Designing a minibinder against YoeB

The starting design is a helical minibinder of 84 residues, set against the putative mRNA interferase YoeB from Pseudomonadota. Its fourth helix lies across a loop and several strands of the target, while its first helix approaches a target helix. All structures and effects described here are computed, not measured, and real binding may differ.

Target sequence: MKNRKTENKQQARAAVLAWTDHAWEDYLFWQENDLKILQKINDLLDACLADPFKGTGKPEPLKGDLTGFWSRRIDRQHRLVYLPDAGCIYVAACRYHYDDK

Starting binder sequence: MREERRKEFRRRFFAALERDNDALRRVVEDARDDFDEELFESLRRELEELFDVIDTLDVSRPEDRDEIRAAGNRFFIRLEFRLQ

Along the binder's fourth helix, Asp66, Arg69, Ala70, Asn73 and Arg74 meet the target loop running from Gly64 to Phe69. Farther on, the binder's Ile77, Arg78 and Phe81 surround target Tyr90. In the first helix, Glu3 sits near target Glu25, and Arg6 forms a salt bridge with target Asp21.

Binder Asn73 hydrogen bonds to the backbone of target Asp65 and rests against Phe69. What does the mutation Asn73Lys do?

Result: Predicted affinity rises sharply, and this mutant becomes the current lead. Lysine keeps both contacts and adds salt bridges to target Asp65 and Asp100. A long, positively charged side chain probably suits this acidic patch better than a short, neutral one.

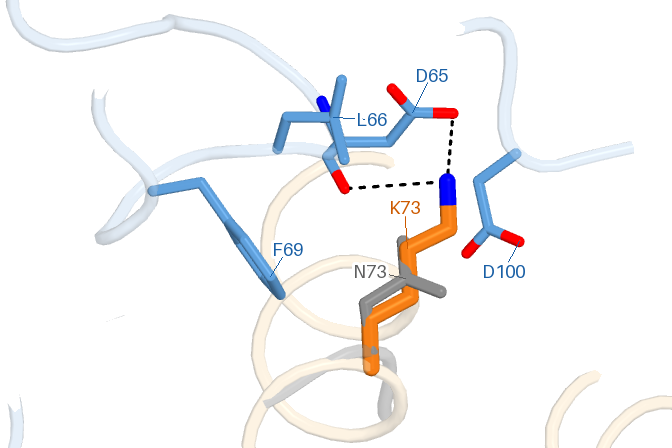
Asn73Lys, with the old side chain in gray, the new one in orange, and target Asp65, Leu66, Phe69 and Asp100 in blue. These views use one predicted model apiece and draw its polar contacts as dashes; the discussion ignores those that don't recur across predictions.

Arg19, in the binder's first helix, makes no lasting contact with the target. How does Arg19Gly fare?

Result: The predicted loss is large, and the binder can no longer be placed reliably. Glycine favors helices poorly, so it may weaken the fold that supports the interface.

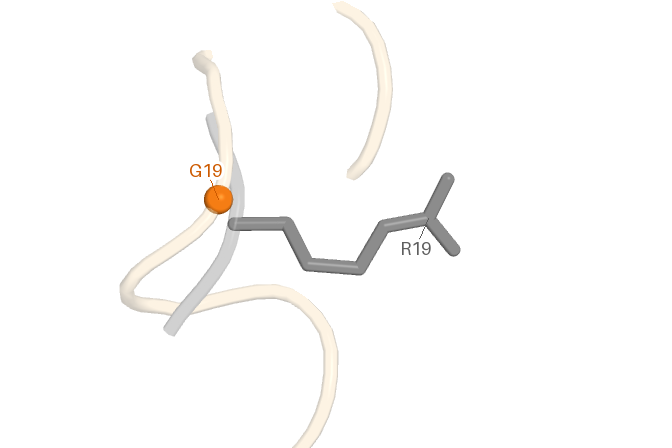
Arg19Gly overlaid on the earlier pose, with no target residue near enough to draw.

The binder's Lys73 pairs with target Asp65 and Asp100. What follows from Lys73Asp?

Result: It is predicted to impair binding severely, leaving no dependable pose. A negative charge here probably repels the two aspartates that lysine attracts.

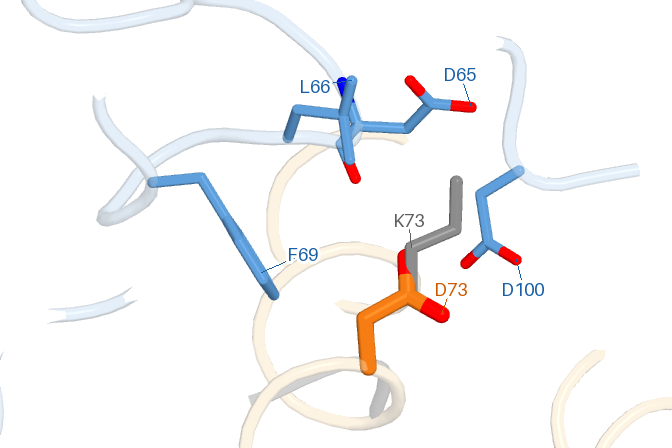
Lys73Asp overlaid on the earlier pose, beside target Asp65, Phe69 and Asp100.

Binder Asp66 touches Gly64 in the target loop. What happens with Asp66Tyr?

Result: Predicted affinity falls steeply, and the binder's position becomes uncertain. Either the added ring or the missing aspartate could be responsible, and the contact with Gly64 does not settle which.

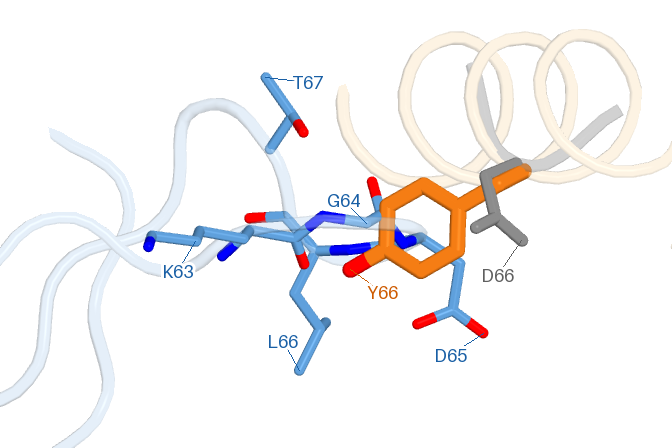
Asp66Tyr overlaid on the earlier pose, beside target Lys63 through Thr67.

Binder Ile77 nestles among target Thr20, Phe69, Tyr90 and Ala92. How does this site respond to Ile77Phe?

Result: A large predicted loss follows, with no trustworthy arrangement of the complex. Both side chains are hydrophobic, so shape is the likely issue: a broad, rigid ring may not fit where isoleucine does.

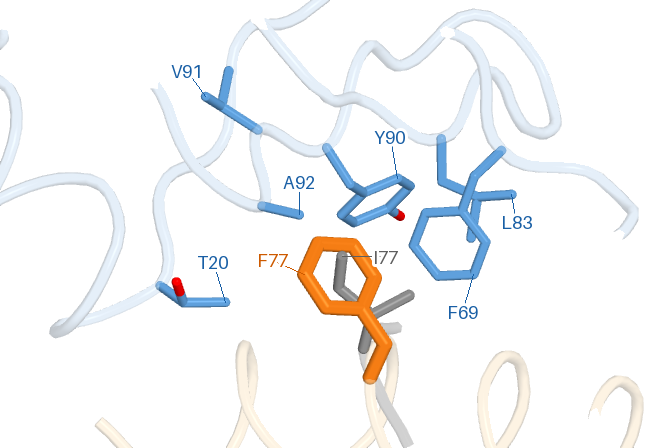
Ile77Phe among target Thr20, Phe69, Tyr90 and Ala92.

One helical turn along, binder Phe81 lies against target Ala18 and Tyr90. What is the effect of Phe81Leu?

Result: Predicted affinity drops far below that of the current lead, and the pose is unreliable. Leucine may be too small to cover the strand surface as the flat ring does.

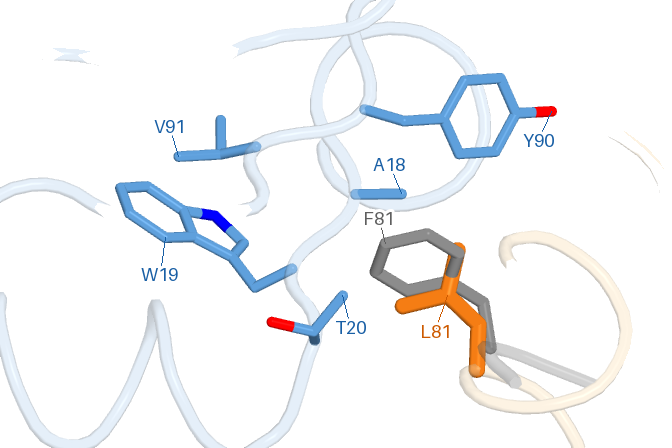
Phe81Leu near target Ala18, Trp19 and Tyr90.

Besides its salt bridges, binder Lys73 touches target Phe69 and bonds to the backbone of Asp65. How does Lys73His compare?

Result: This mutation is predicted to impair binding greatly, and no clear placement emerges. Histidine is shorter and mostly uncharged at neutral pH, so it probably cannot sustain the salt bridges.

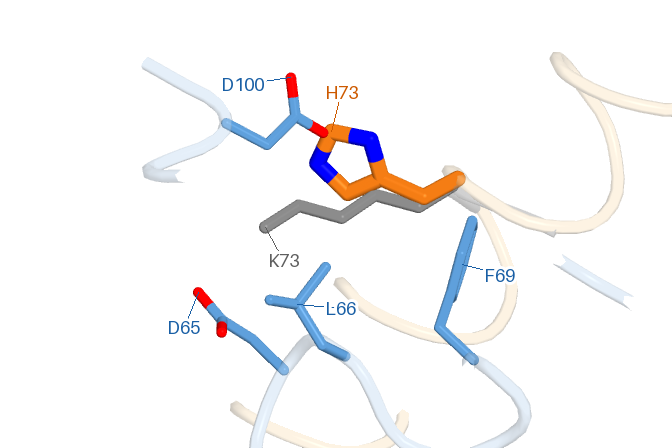
Lys73His overlaid on the earlier pose, beside target Asp65, Phe69 and Asp100.

Binder Arg78 forms a salt bridge with target Asp85 and leans on Tyr90. What comes of Arg78Leu?

Result: There is a heavy predicted loss, with the binding geometry left in doubt. Leucine offers a nonpolar surface but no charge, which suggests that pairing with Asp85 matters here.

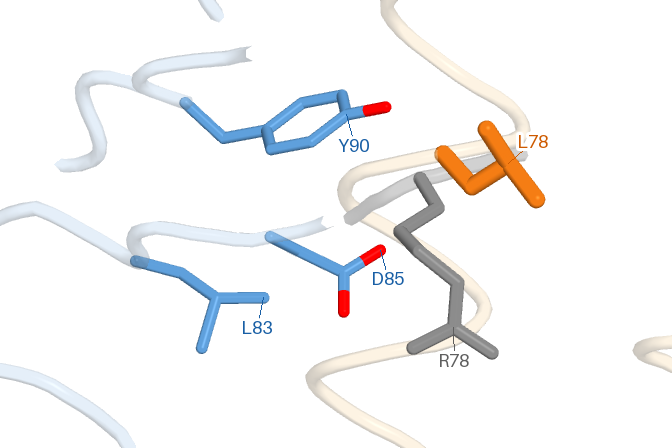
Arg78Leu overlaid on the earlier pose, beside target Leu83, Asp85 and Tyr90.

In the current lead, Glu3 of the first helix lies close to target Asp21 and Glu25, which share its charge. What does Glu3Arg do?

Result: It is predicted to improve binding and joins Lys73 in the current lead. Arg3 forms salt bridges with both acidic residues and lies against Glu25, so the gain probably comes from turning repulsion into attraction.

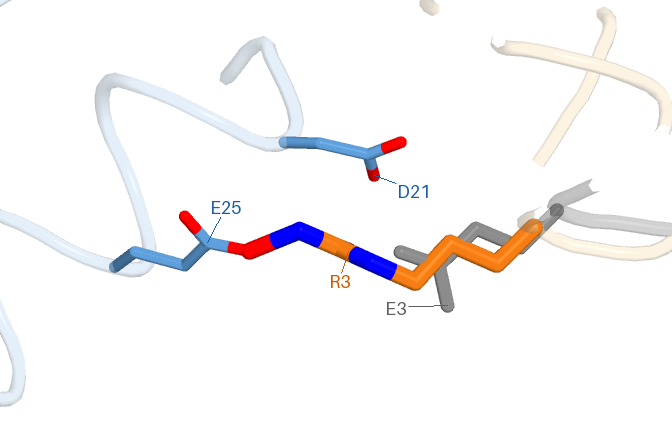
Glu3Arg beside target Asp21 and Glu25.

Binder Ala70 sits against Asp65 and Thr67 of the target loop. How does Ala70Gly turn out?

Result: Predicted affinity falls a long way, and the complex has no well-defined pose. Removing the methyl group may both leave a gap and loosen the helix.

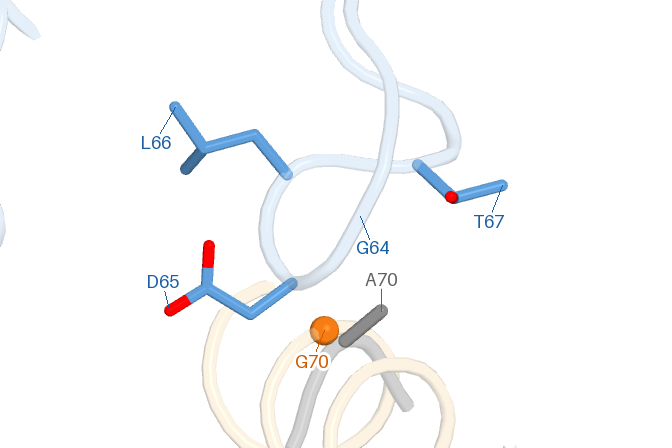
Ala70Gly beside target Gly64 through Thr67.

With Arg3 in place, binder Lys73 still pairs with target Asp65 and touches Phe69 and Asp100. What happens on returning to the starting residue with Lys73Asn?

Result: The reversal brings a large predicted loss. Asparagine retains the backbone hydrogen bond to Asp65 and the contact with Phe69, but gives up the salt bridge and the contact with Asp100. Together with the aspartate and histidine mutants, this points to a need for positive charge and reach.

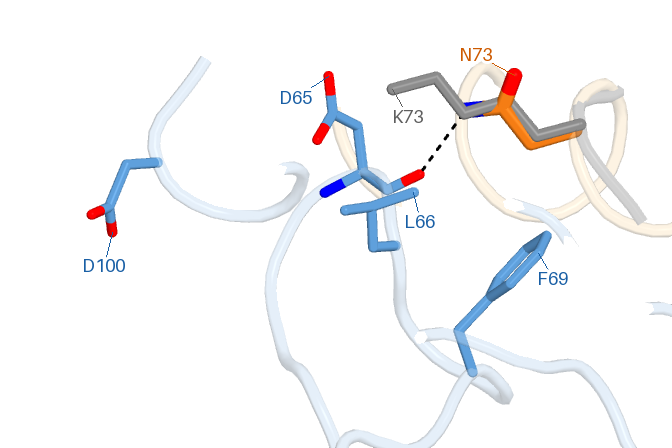
Lys73Asn near target Asp65, Phe69 and Asp100.

Binder Arg78 continues to pair with target Asp85 alongside Tyr90. What is the effect of Arg78Lys?

Result: Predicted affinity rises, and Lys78 is carried forward with Arg3 and Lys73. Lysine preserves the salt bridge and the Tyr90 contact while also fitting against Asp85, and binder Arg74 now touches target Phe69. Unlike leucine it keeps the charge, and its smaller tip may allow a closer fit.

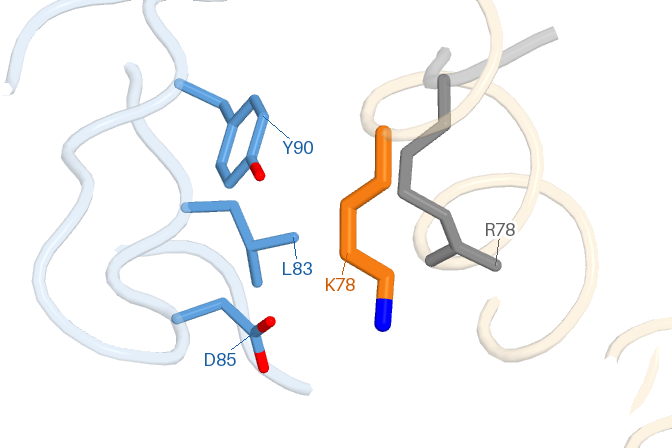
Arg78Lys beside target Leu83, Asp85 and Tyr90.

Binder Arg74 hydrogen bonds to the backbone of target Thr67 and lies along Phe69 and Leu83. How does Arg74Tyr fare?

Result: Binding is predicted to be much impaired, with no reliable docking. A stiff ring probably cannot reproduce the way arginine follows the nonpolar surface while reaching the backbone.

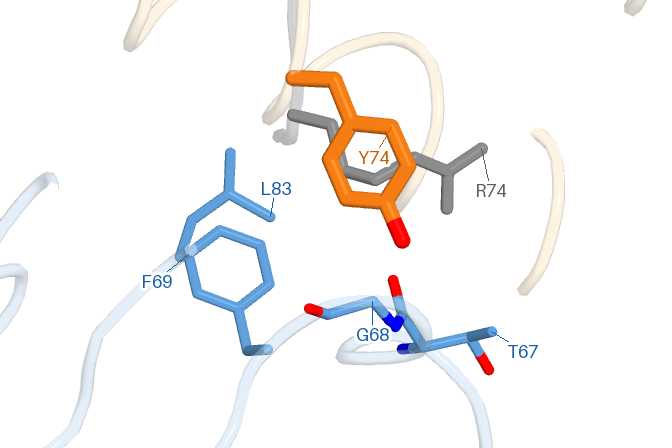
Arg74Tyr overlaid on the earlier pose, beside target Thr67, Phe69 and Leu83.

Met1, at the binder's amino terminus, has no persistent contact with the target. What does Met1Leu do?

Result: Predicted affinity falls. Leucine makes no stable contact either. Elsewhere, target Asp65 gains close contact with binder Lys73 and loses it with binder Asp66, but these shifts do not clearly explain the loss.

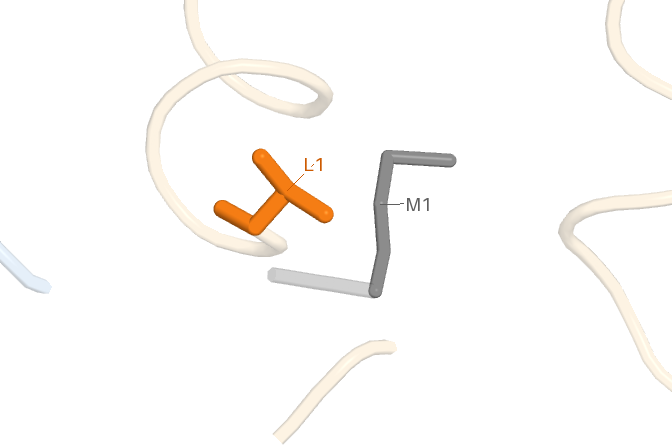
Met1Leu with the old binder overlaid on the new pose and no target residue near enough to draw.

In the current lead, Phe81 rests on target Ala18. What follows from Phe81Asp?

Result: The mutant shows a large predicted loss and cannot be positioned with confidence. Aspartate puts a charge against a nonpolar surface and, like leucine, lacks the ring that this site appears to prefer.

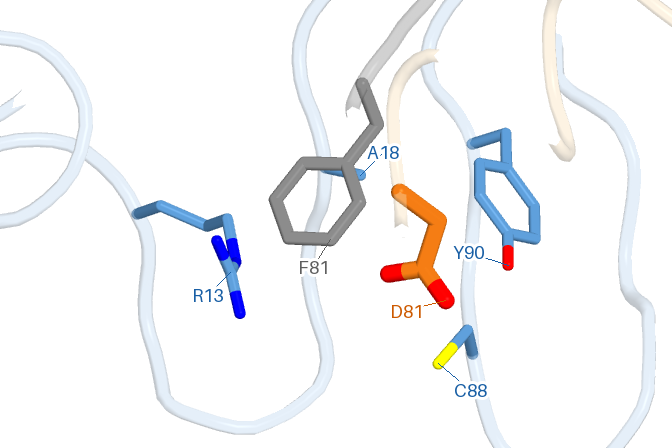
Phe81Asp overlaid on the earlier pose, beside target Arg13, Ala18, Cys88 and Tyr90.

Binder Asp66 now touches target Gly64 and Asp65, close to the latter's negative charge. How does Asp66Val compare?

Result: Predicted affinity falls sharply, and the pose is unresolved. Valine removes the like-charge pairing, but as with tyrosine, something that aspartate provides seems to be lost.

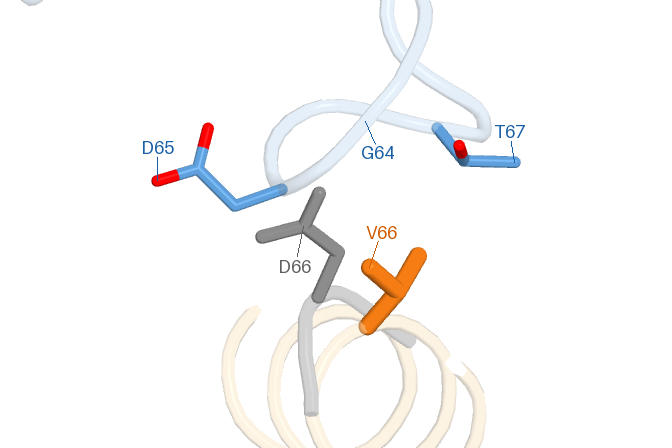
Asp66Val overlaid on the earlier pose, beside target Gly64, Asp65 and Thr67.

Arg69, in the binder's fourth helix, lies against target Asp65. What happens with Arg69Pro?

Result: It is predicted to impair binding severely, and no convincing complex forms in the model. Proline lacks the backbone hydrogen needed for helical hydrogen bonding, so it probably distorts the main binding helix.

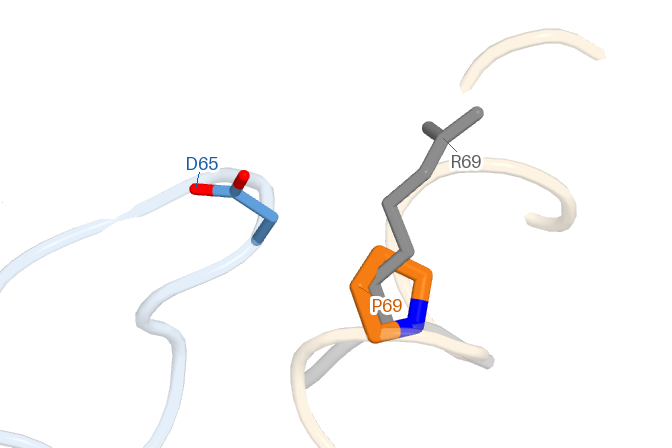
Arg69Pro overlaid on the earlier pose, beside target Asp65.

Binder Asp66 remains next to target Gly64 and Asp65. What comes of Asp66Ser?

Result: The predicted loss is large, although serine hydrogen bonds to both the backbone and side chain of target Asp65, and binder Arg69 gains a salt bridge to it. Meanwhile, binder Ala70 loses touch with target Thr67, and binder Glu80 loses a hydrogen bond to the backbone of target Asp21. Since tyrosine and valine also fare badly, aspartate may help shape or seat the helix, though its own contacts do not show how.

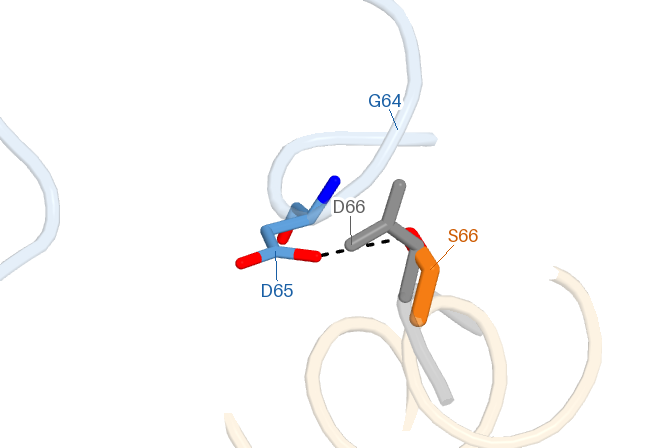
Asp66Ser beside target Gly64 and Asp65.

The methyl group of binder Ala70 meets target Asp65 and Thr67. What does Ala70Tyr do?

Result: Predicted affinity drops greatly, with no secure placement of the binder. Tyrosine is probably too bulky for the space against the loop, just as glycine seems too small.

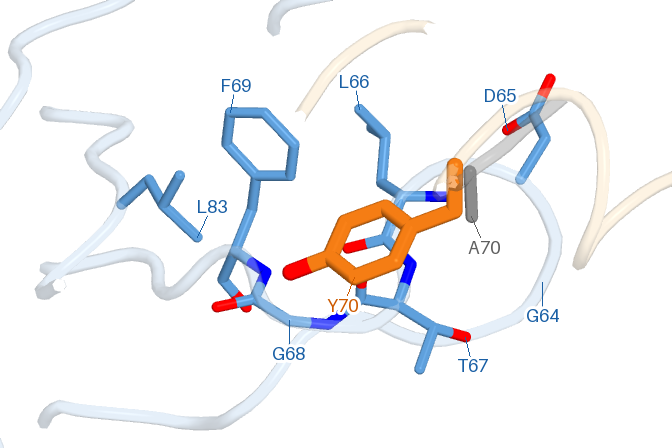
Ala70Tyr overlaid on the earlier pose, beside target Gly64 through Phe69 and Leu83.

The best design carries Glu3Arg, Asn73Lys and Arg78Lys. Its predicted binding is far better than that of the starting design, and its interface is modelled with confidence.

Final binder sequence: MRRERRKEFRRRFFAALERDNDALRRVVEDARDDFDEELFESLRRELEELFDVIDTLDVSRPEDRDEIRAAGKRFFIKLEFRLQ

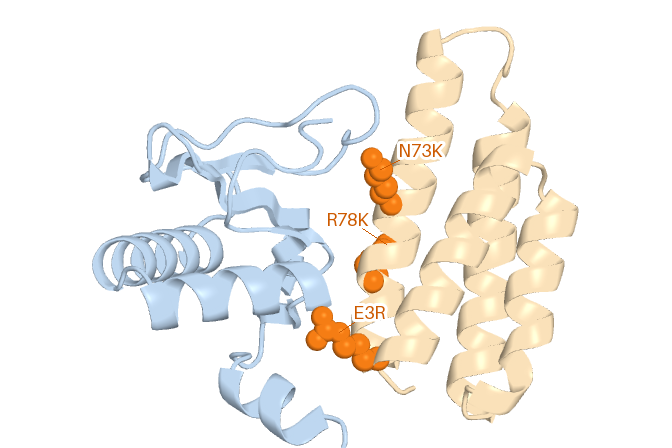
The whole final complex, with the target in pale blue, the binder in pale orange and the side chains changed by Glu3Arg, Asn73Lys and Arg78Lys as orange spheres.

The predictions favor a binder that meets this target's acidic residues with positive charges: lysine at 73 for target Asp65, lysine at 78 for target Asp85, and arginine at 3 for target Glu25, beside the existing pairing of binder Arg6 with target Asp21. They also favor closely fitted nonpolar side chains along the fourth helix, with a small alanine at 70, isoleucine at 77 and an aromatic ring at 81. Binder Arg74, which bonds to the target loop's backbone, is worth keeping, as is Asp66 despite its acidic neighbor.

The predictions argue against neutral or acidic residues at binder position 73, loss of the charge at 78, and bulky rings at 70, 74 or 77. They also disfavor glycine or proline in the helices, and for glycine this holds even at a position away from the target.